# A minibinder interface on the ribonuclease P protein

The target was the protein component of ribonuclease P from Gammaproteobacteria, part of the enzyme that trims the 5′ leader from precursor tRNA. The site covered a helix face, the neighbouring strands and several loops rich in lysine and arginine.

Target sequence: MIKISQKFIKSSRIQRAEDFRKTFQQGEKQKRGGLVVYVKPNDLGFARVGLVISKKIVPNAINRNRLKRLIRESFRLNQQRLPDVDIIVVVTRRSLYNNQVFLCDLDKQWSSLAISYNRA

Starting binder, 74 residues in four helices: MSKKKKEELYKEIDEEFKKLMKDNDGDVDIEEFMKKLAKKLGVKEFEKIIKKFEEEGGDDGELLEALRKFLESQ

Predicted starting complex, target first:
Amino acid sequence: MIKISQKFIKSSRIQRAEDFRKTFQQGEKQKRGGLVVYVKPNDLGFARVGLVISKKIVPNAINRNRLKRLIRESFRLNQQRLPDVDIIVVVTRRSLYNNQVFLCDLDKQWSSLAISYNRA
Amino acid sequence: MSKKKKEELYKEIDEEFKKLMKDNDGDVDIEEFMKKLAKKLGVKEFEKIIKKFEEEGGDDGELLEALRKFLESQ
Repeated sequence: MIKISQKFIKSSRIQRAEDFRKTFQQGEKQKRGGLVVYVKPNDLGFARVGLVISKKIVPNAINRNRLKRLIRESFRLNQQRLPDVDIIVVVTRRSLYNNQVFLCDLDKQWSSLAISYNRA
Repeated sequence: MSKKKKEELYKEIDEEFKKLMKDNDGDVDIEEFMKKLAKKLGVKEFEKIIKKFEEEGGDDGELLEALRKFLESQ
């Protein structure tokens, strides 16, 4: 079967509550600096992302929405090189010390996942 | 503790996730989630986890991991 079109990756969010729960419950927890992720293989043929972000940690709604956009954009730009996994990105206080460090840790995380699953 | 009771717990957890994800554009506020679950289900273990998180000033990752460990113990 030939996968021809990148346009089938329109929305790559974990949409079902059961899938979200199973990813944090059964997935592999990975830490990179202040970044925490949970990663679980899926059978969908593409990677998906879910976010854990609290009003307590990012109380300003504008900043919270901007951060969500940054994470989703970083994921979107890297999705094609990622394996078929569901990924939960957890925003922590340590994640927010420096936006450049946070984005750098995200990029390193995507690269790590691409390498870990391409050896098959 | 019965298999049926665990399945009911998972259904309640998933129902609450669904409500919060709908209200938050598909994202999850884990502290809000845990507080609502504790109230709805009356599970004292959730209350203890939330209290510890509030007293120690923990991160969402720590709270999520505590929930994961609780579910594994069931």

Nothing was measured in the lab: every structure and outcome came from computational prediction. A script chose the mutations, and each mutant was built on and compared with the incumbent, the best design up to that point. Residues belong to the binder unless marked as the target's.

## Helix 4, the first loop and helix 2

For the G61->D/R68->K mutant, the predicted strength of binding grew. In helix 4, G61 had only grazed the target, whereas D61 formed salt bridges with target K29 and R94 and lay against target V36 and T92. K68 still met target Q25 but lacked the arginine's backbone hydrogen bonds and its packing against target F24 and Y38. An acid between two basic residues plausibly outweighed those losses, although neither mutation was tested alone. This mutant became the incumbent.

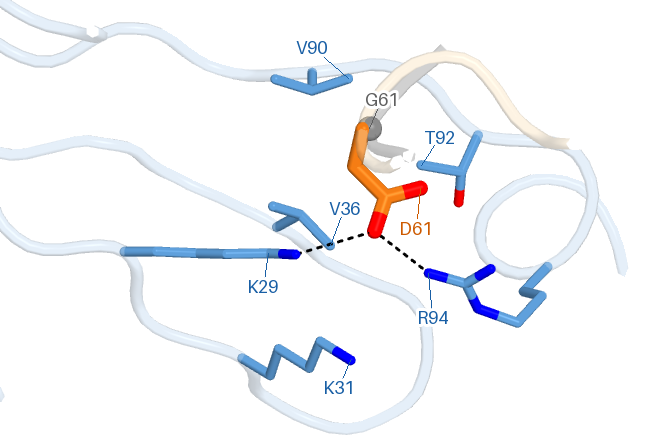
G61->D near target K29, V36, T92 and R94, with the old side chain in gray, the new one in orange and target residues in blue. Here and below, any dashes link polar atoms that lie close in one sampled model; the text counts only contacts that most of the models share.

D27->R/V28->I/L67->G was predicted to leave the binder far less able to bind the target, and the mutant could not be placed reliably. In the first loop, D27 had paired with target K68 and R72, so arginine there was probably repelled. V28 had rested against target F20, and L67 in helix 4 against target F24, a contact that glycine has no side chain to make. Any of the three could have contributed.

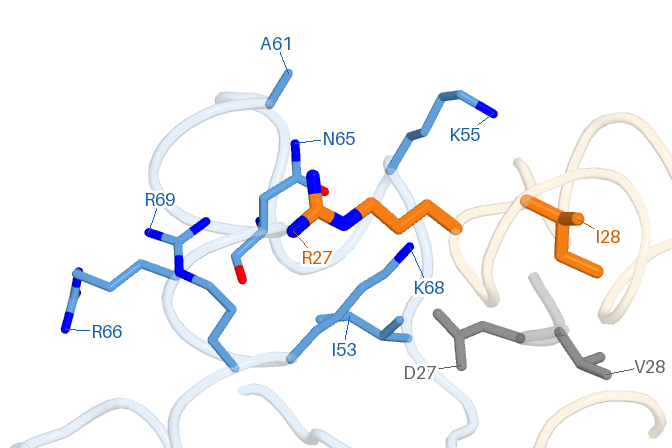
D27->R and V28->I laid onto the earlier design's pose, near target I53, N65, K68 and R69.

The computed annotation for I30->Q/E31->D/K68->H was strongly affinity-reducing. No dependable complex emerged, leaving only the old contacts as clues. At the start of helix 2, I30 had covered target V52 and E31 had formed a salt bridge with target K56, while K68 had met target Q25. A polar amide against valine and a shorter acid reaching for lysine were both plausible costs, and the histidine's share was unknown.

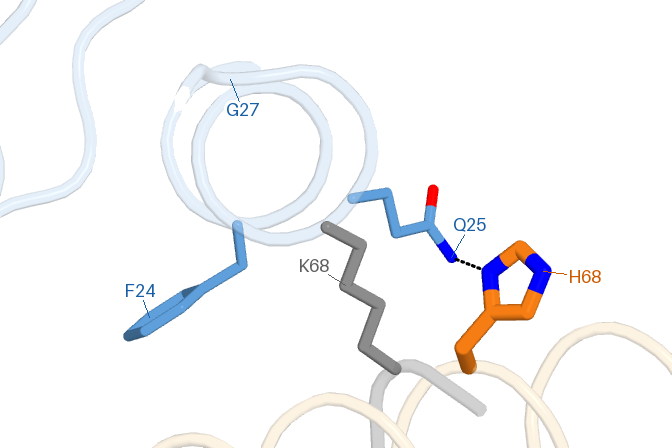
K68->H with target F24, Q25 and G27.

## Helix 1 and the charged contacts

For F17->W/N24->V, the modelled strength of binding shrank sharply. F17 in helix 1 had sat against target A17, R21 and F24, and tryptophan exchanged target R21 for target F20. N24 had only brushed target K68, and valine made no lasting contact. Nearby, D27 lost its packing against target L51. The larger ring may have disturbed the seating of the helix, but the valine could also have mattered.

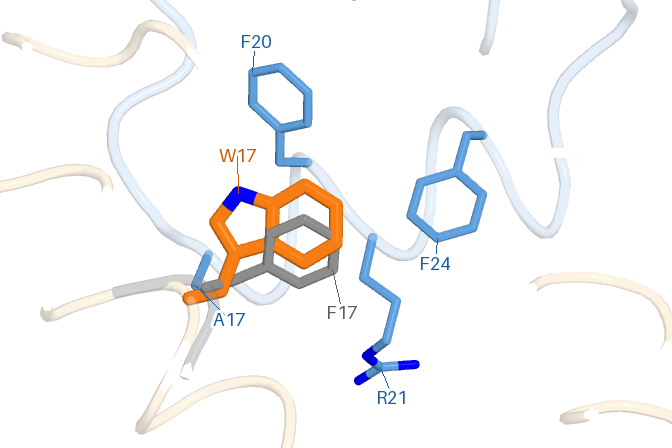
F17->W with target A17, F20, R21 and F24.

K18->E/M21->A/I30->V was expected to leave the binder less able to bind. M21 had reached from helix 1 to target A17 and F20, and alanine fell short of both. Position 18 stayed at the margin of target A17, and V30 preserved the contact with target V52. Loss of the methionine's hydrophobic packing was therefore the simplest reading, though it was not isolated.

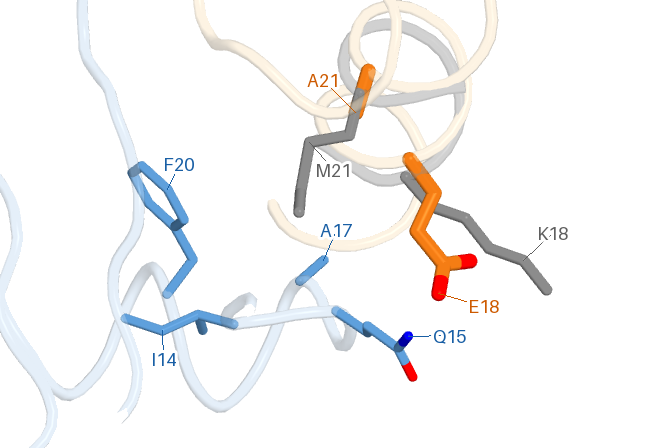
M21->A and K18->E with target Q15, A17 and F20.

The predicted annotation for D61->E/K68->A was affinity-reducing. The longer acid at 61 kept a salt bridge with target K29, but paired with target K31 in place of R94 and left target T92. A68 touched target F24 where lysine had met target Q25, and L64 lost contact with target V90. Keeping the charge at 61 was not enough, perhaps because the two mutations together shifted helix 4.

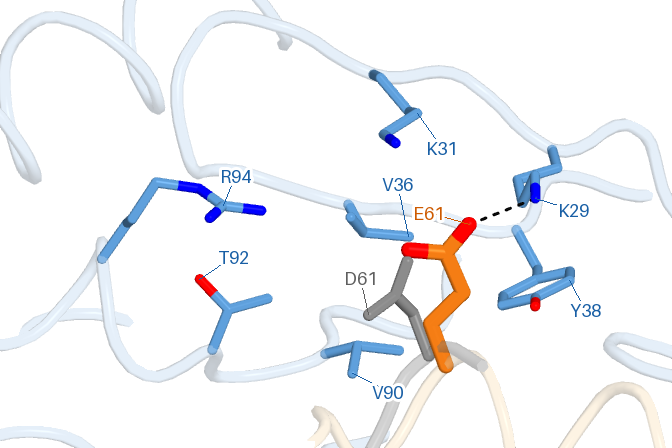
D61->E with target K29, K31, V36, T92 and R94.

For Y10->N/D27->Q, the predicted strength of binding fell steeply. Y10 in helix 1 had lain along target R21 and hydrogen-bonded to target Q25, while the small asparagine hardly reached the arginine. Neutral Q27 gave up the salt bridges with target K68 and R72 and the packing against target L51. Two separate attachment points weakened at once, so the cost could not be divided between them.

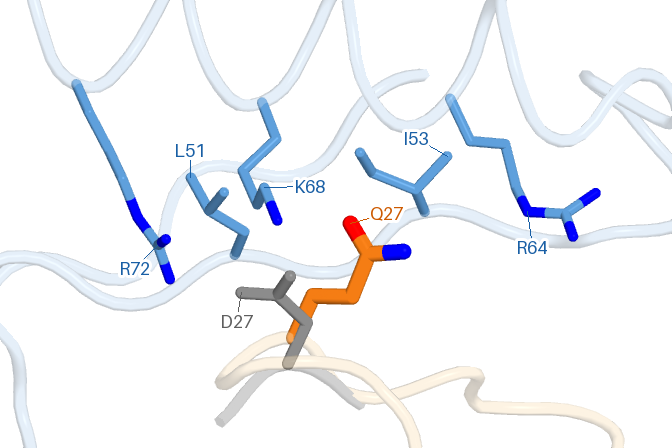
D27->Q with target L51, K68 and R72.

I13->V/D25->G/F46->L was predicted to leave the binder better able to bind. G25 in the first loop retained the backbone hydrogen bond to target R13 but lost the aspartate's salt bridges with target R13 and R72. Position 13 in helix 1 still only skimmed target R21, and position 46 in helix 3 had no stable target contact before or after. The contacts did not explain the gain, though glycine may have eased the turn of the loop. All three mutations were carried forward in the new incumbent.

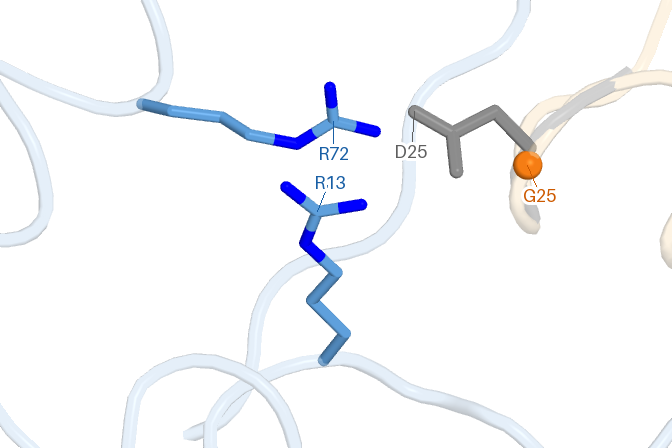
D25->G with target R13 and R72.

## The aromatic patch and the flank of helix 4

The computed annotation for F17->I/D59->P/E65->D was strongly affinity-reducing, with no trustworthy placement of the binder. F17 had contacted target A17, R21 and F24, and E65 in helix 4 had hydrogen-bonded to target Y38. D59, in the loop before that helix, had lain against target T92 and R93 and bonded to the latter's backbone. Proline removes the acid and restricts the backbone, so it may have distorted this loop.

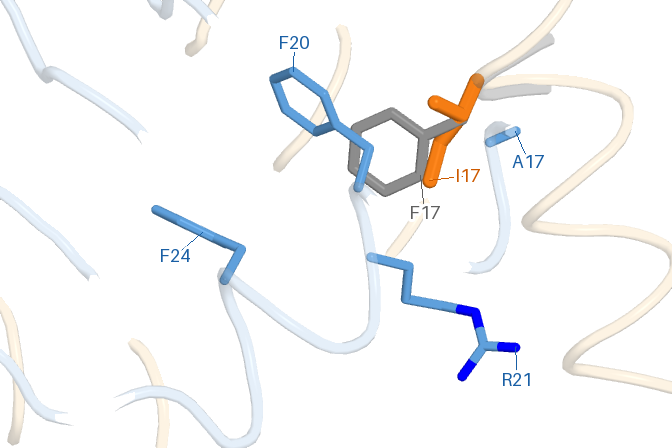
F17->I with target A17, F20, R21 and F24.

For F17->I/E72->D, the predicted strength of binding persisted at about the same level. I17 kept target A17 and R21 and traded target F24 for F20, while L71 picked up target F24. In helix 4, D72 made a hydrogen bond to target Q25, which glutamate had scarcely reached. An aromatic ring at 17 thus seemed dispensable, but the incumbent stayed.

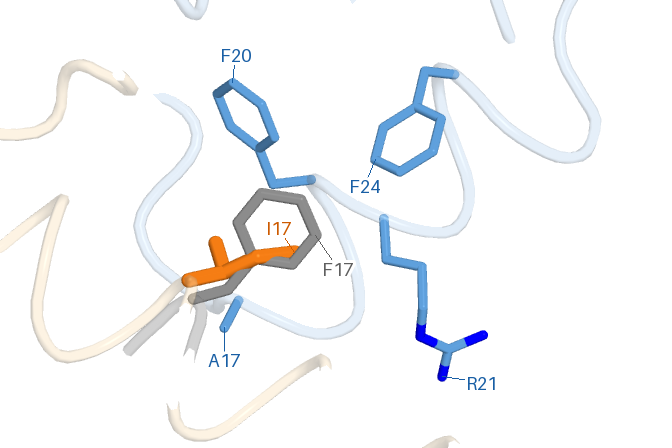
F17->I beside target A17, F20, R21 and F24.

E12->K/D23->E/E65->D was expected to leave the binder about as able to bind as the incumbent, and was not kept. Positions 12 and 23 in helix 1 had no regular target contact in either form. D65 preserved the hydrogen bond to target Y38 and added a salt bridge with target K29, without a net benefit. With F17->I and E65->D each tolerated in other company, D59->P became the likeliest cause of the earlier large loss.

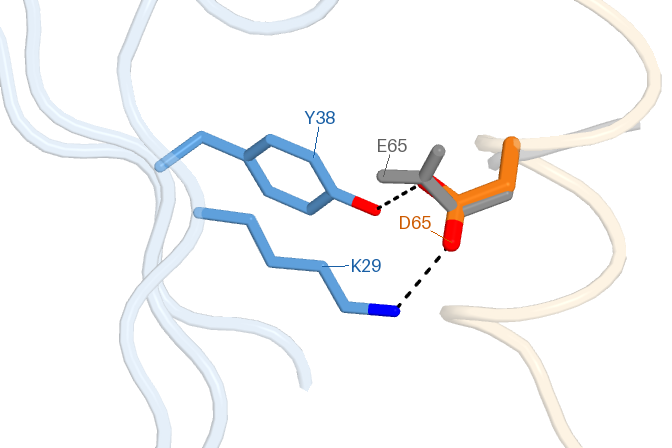
E65->D with target K29 and Y38.

## The loops and their neighbouring helices

The predicted annotation for V28->P/D59->E was strongly affinity-reducing, and the binder's position could not be resolved. V28 had made backbone-to-backbone hydrogen bonds with target L51 and I53, much like an extra strand. Proline has no amide hydrogen and would be expected to break that pairing. Lengthening D59 could also have upset its bond to the backbone of target R93.

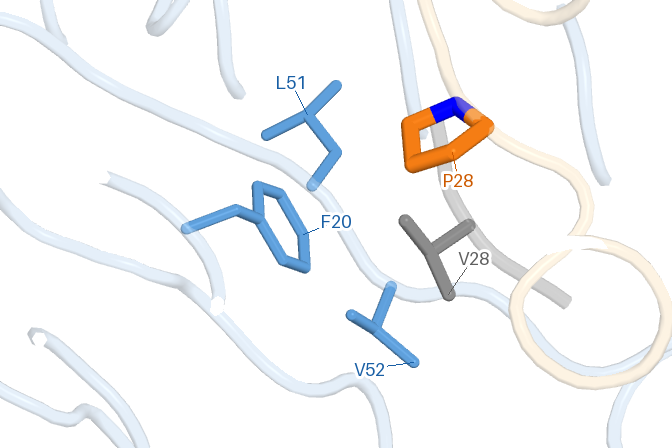
V28->P with target F20, L51 and V52.

For I30->A/D60->L, the modelled strength of binding shrank greatly. A30 gained a backbone hydrogen bond with target I53 but no longer covered target V52. At the start of helix 4, L60 touched target V52, I53, S54 and I57, yet lost the aspartate's hydrogen bond to target S54. The added nonpolar contact apparently could not replace that bond, the isoleucine's packing, or both.

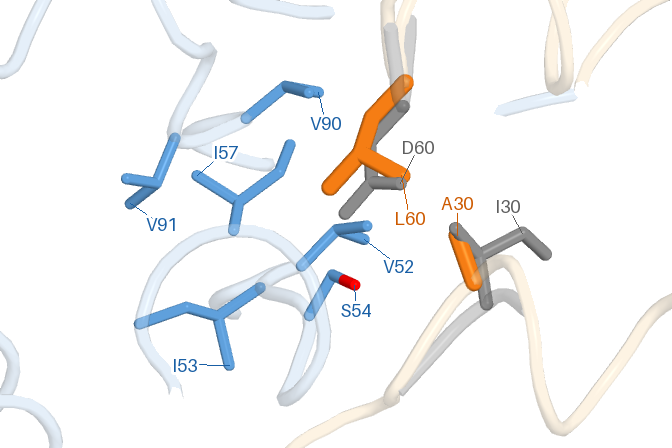
D60->L and I30->A with target V52, I53, S54 and I57.

K6->R/F17->I was predicted to leave the binder roughly as able to bind as before, so the incumbent stood. Neither residue at position 6 in helix 1 engaged the target consistently. I17 again held target A17 and R21 while letting go of target F24, supporting the idea that a medium-sized hydrophobic side chain sufficed there.

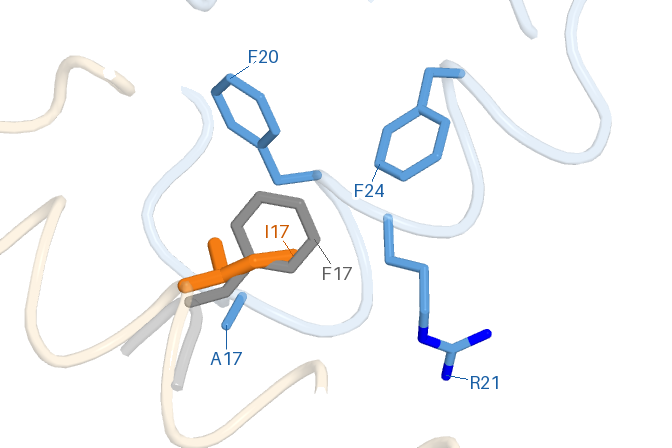
F17->I near target A17, F20, R21 and F24.

The computed annotation for G58->A/D59->A was strongly affinity-reducing, and no reliable bound arrangement was found. G58 had made only glancing contact with target K56 and R93, but may have allowed a turn that alanine disfavors. A59 had no carboxylate to bond with the backbone of target R93. Every mutant altering D59 fared far worse, although each carried another mutation too.

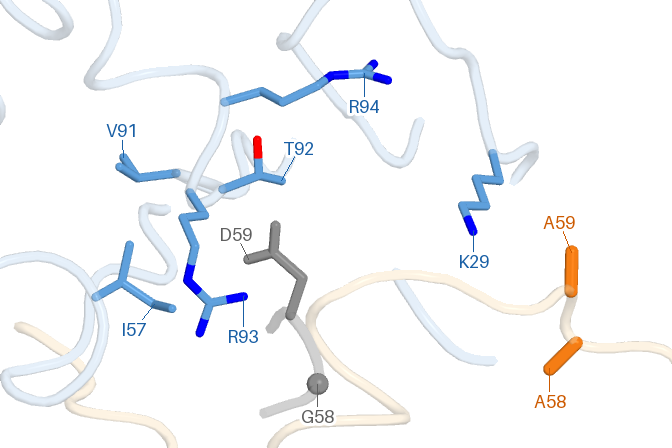
D59->A and G58->A laid onto the earlier design's pose, near target T92, R93 and R94.

For F17->W/K18->V, the predicted strength of binding shrank. Tryptophan once more exchanged target R21 for F20, while position 18 remained at the fringe of target A17. Both tryptophan mutants lost ground, whereas isoleucine could be tolerated, suggesting that excess bulk or the lost arginine contact was costly. Both also put valine, a poor helix former, into helix 1, which left some doubt.

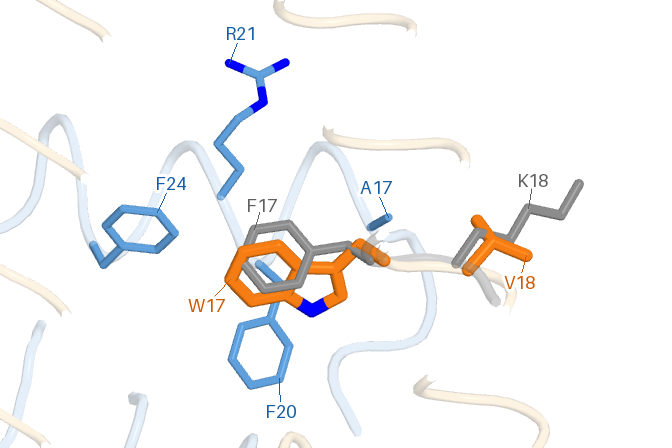
F17->W and K18->V with target A17, F20, R21 and F24.

D23->E/E65->D/E72->D was expected to leave the binder about equally able to bind, and was not adopted. Position 23 stayed out of the interface. D65 again added a salt bridge with target K29 while holding target Y38, and D72 again bonded to target Q25, but D61 lost contact with target T92. The extra polar bonds may have been too exposed to water to add much.

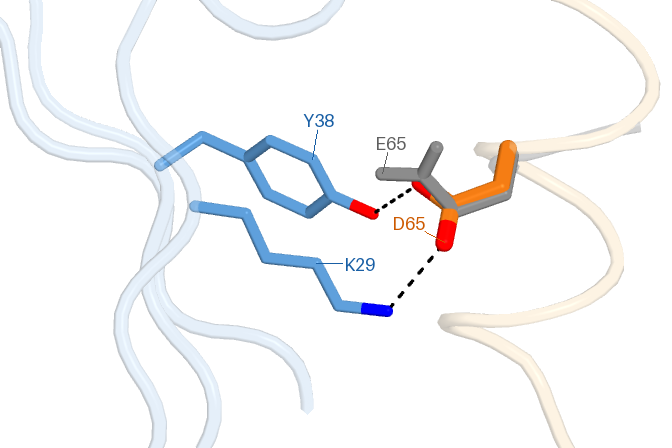
E65->D beside target K29 and Y38.

## The whole interface

The best design overall carried I13->V/D25->G/F46->L/G61->D/R68->K and was predicted to bind far better than the start, with a confidently modelled interface.

Final sequence: MSKKKKEELYKEVDEEFKKLMKDNGGDVDIEEFMKKLAKKLGVKELEKIIKKFEEEGGDDDELLEALKKFLESQ

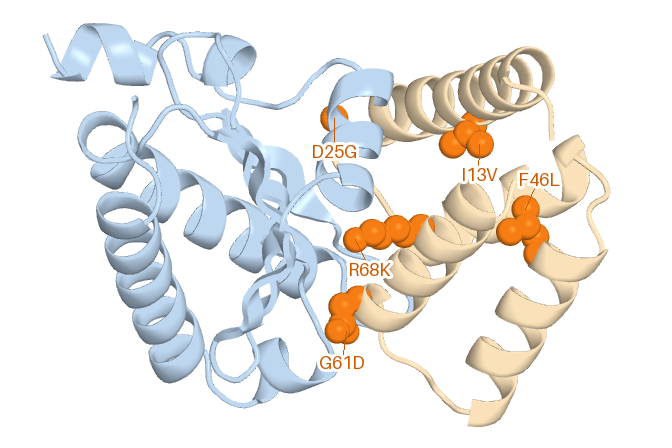
The whole final complex, with the target in pale blue, the binder in pale orange and the side chains that differ from the start as orange spheres.

Because mutations always came in groups, the preferences at single positions were inferences. The predictions favored a hydrophobic centre: phenylalanine or isoleucine at 17 and methionine at 21 against the target helix bearing A17, F20 and F24, an aliphatic side chain such as isoleucine at 30 over target V52, and the retained leucines at 64 and 67 against target F24. They also favored tyrosine at 10 beside target R21 and Q25, and a backbone at 28 able to pair with target L51 and I53.

Around that centre, they favored well-placed aspartates: D27 facing target K68 and R72, D59 at the backbone of target R93, D60 at target S54, and D61 beside target K29. Additional salt bridges were not automatically useful, since the best design had glycine at 25, and either acid served at 65. The predictions argued against a neutral or positive residue at 27, tryptophan at 17, alanine at 21 or 30, leucine at 60, proline in either contact loop, and changes to the G58–D59 turn.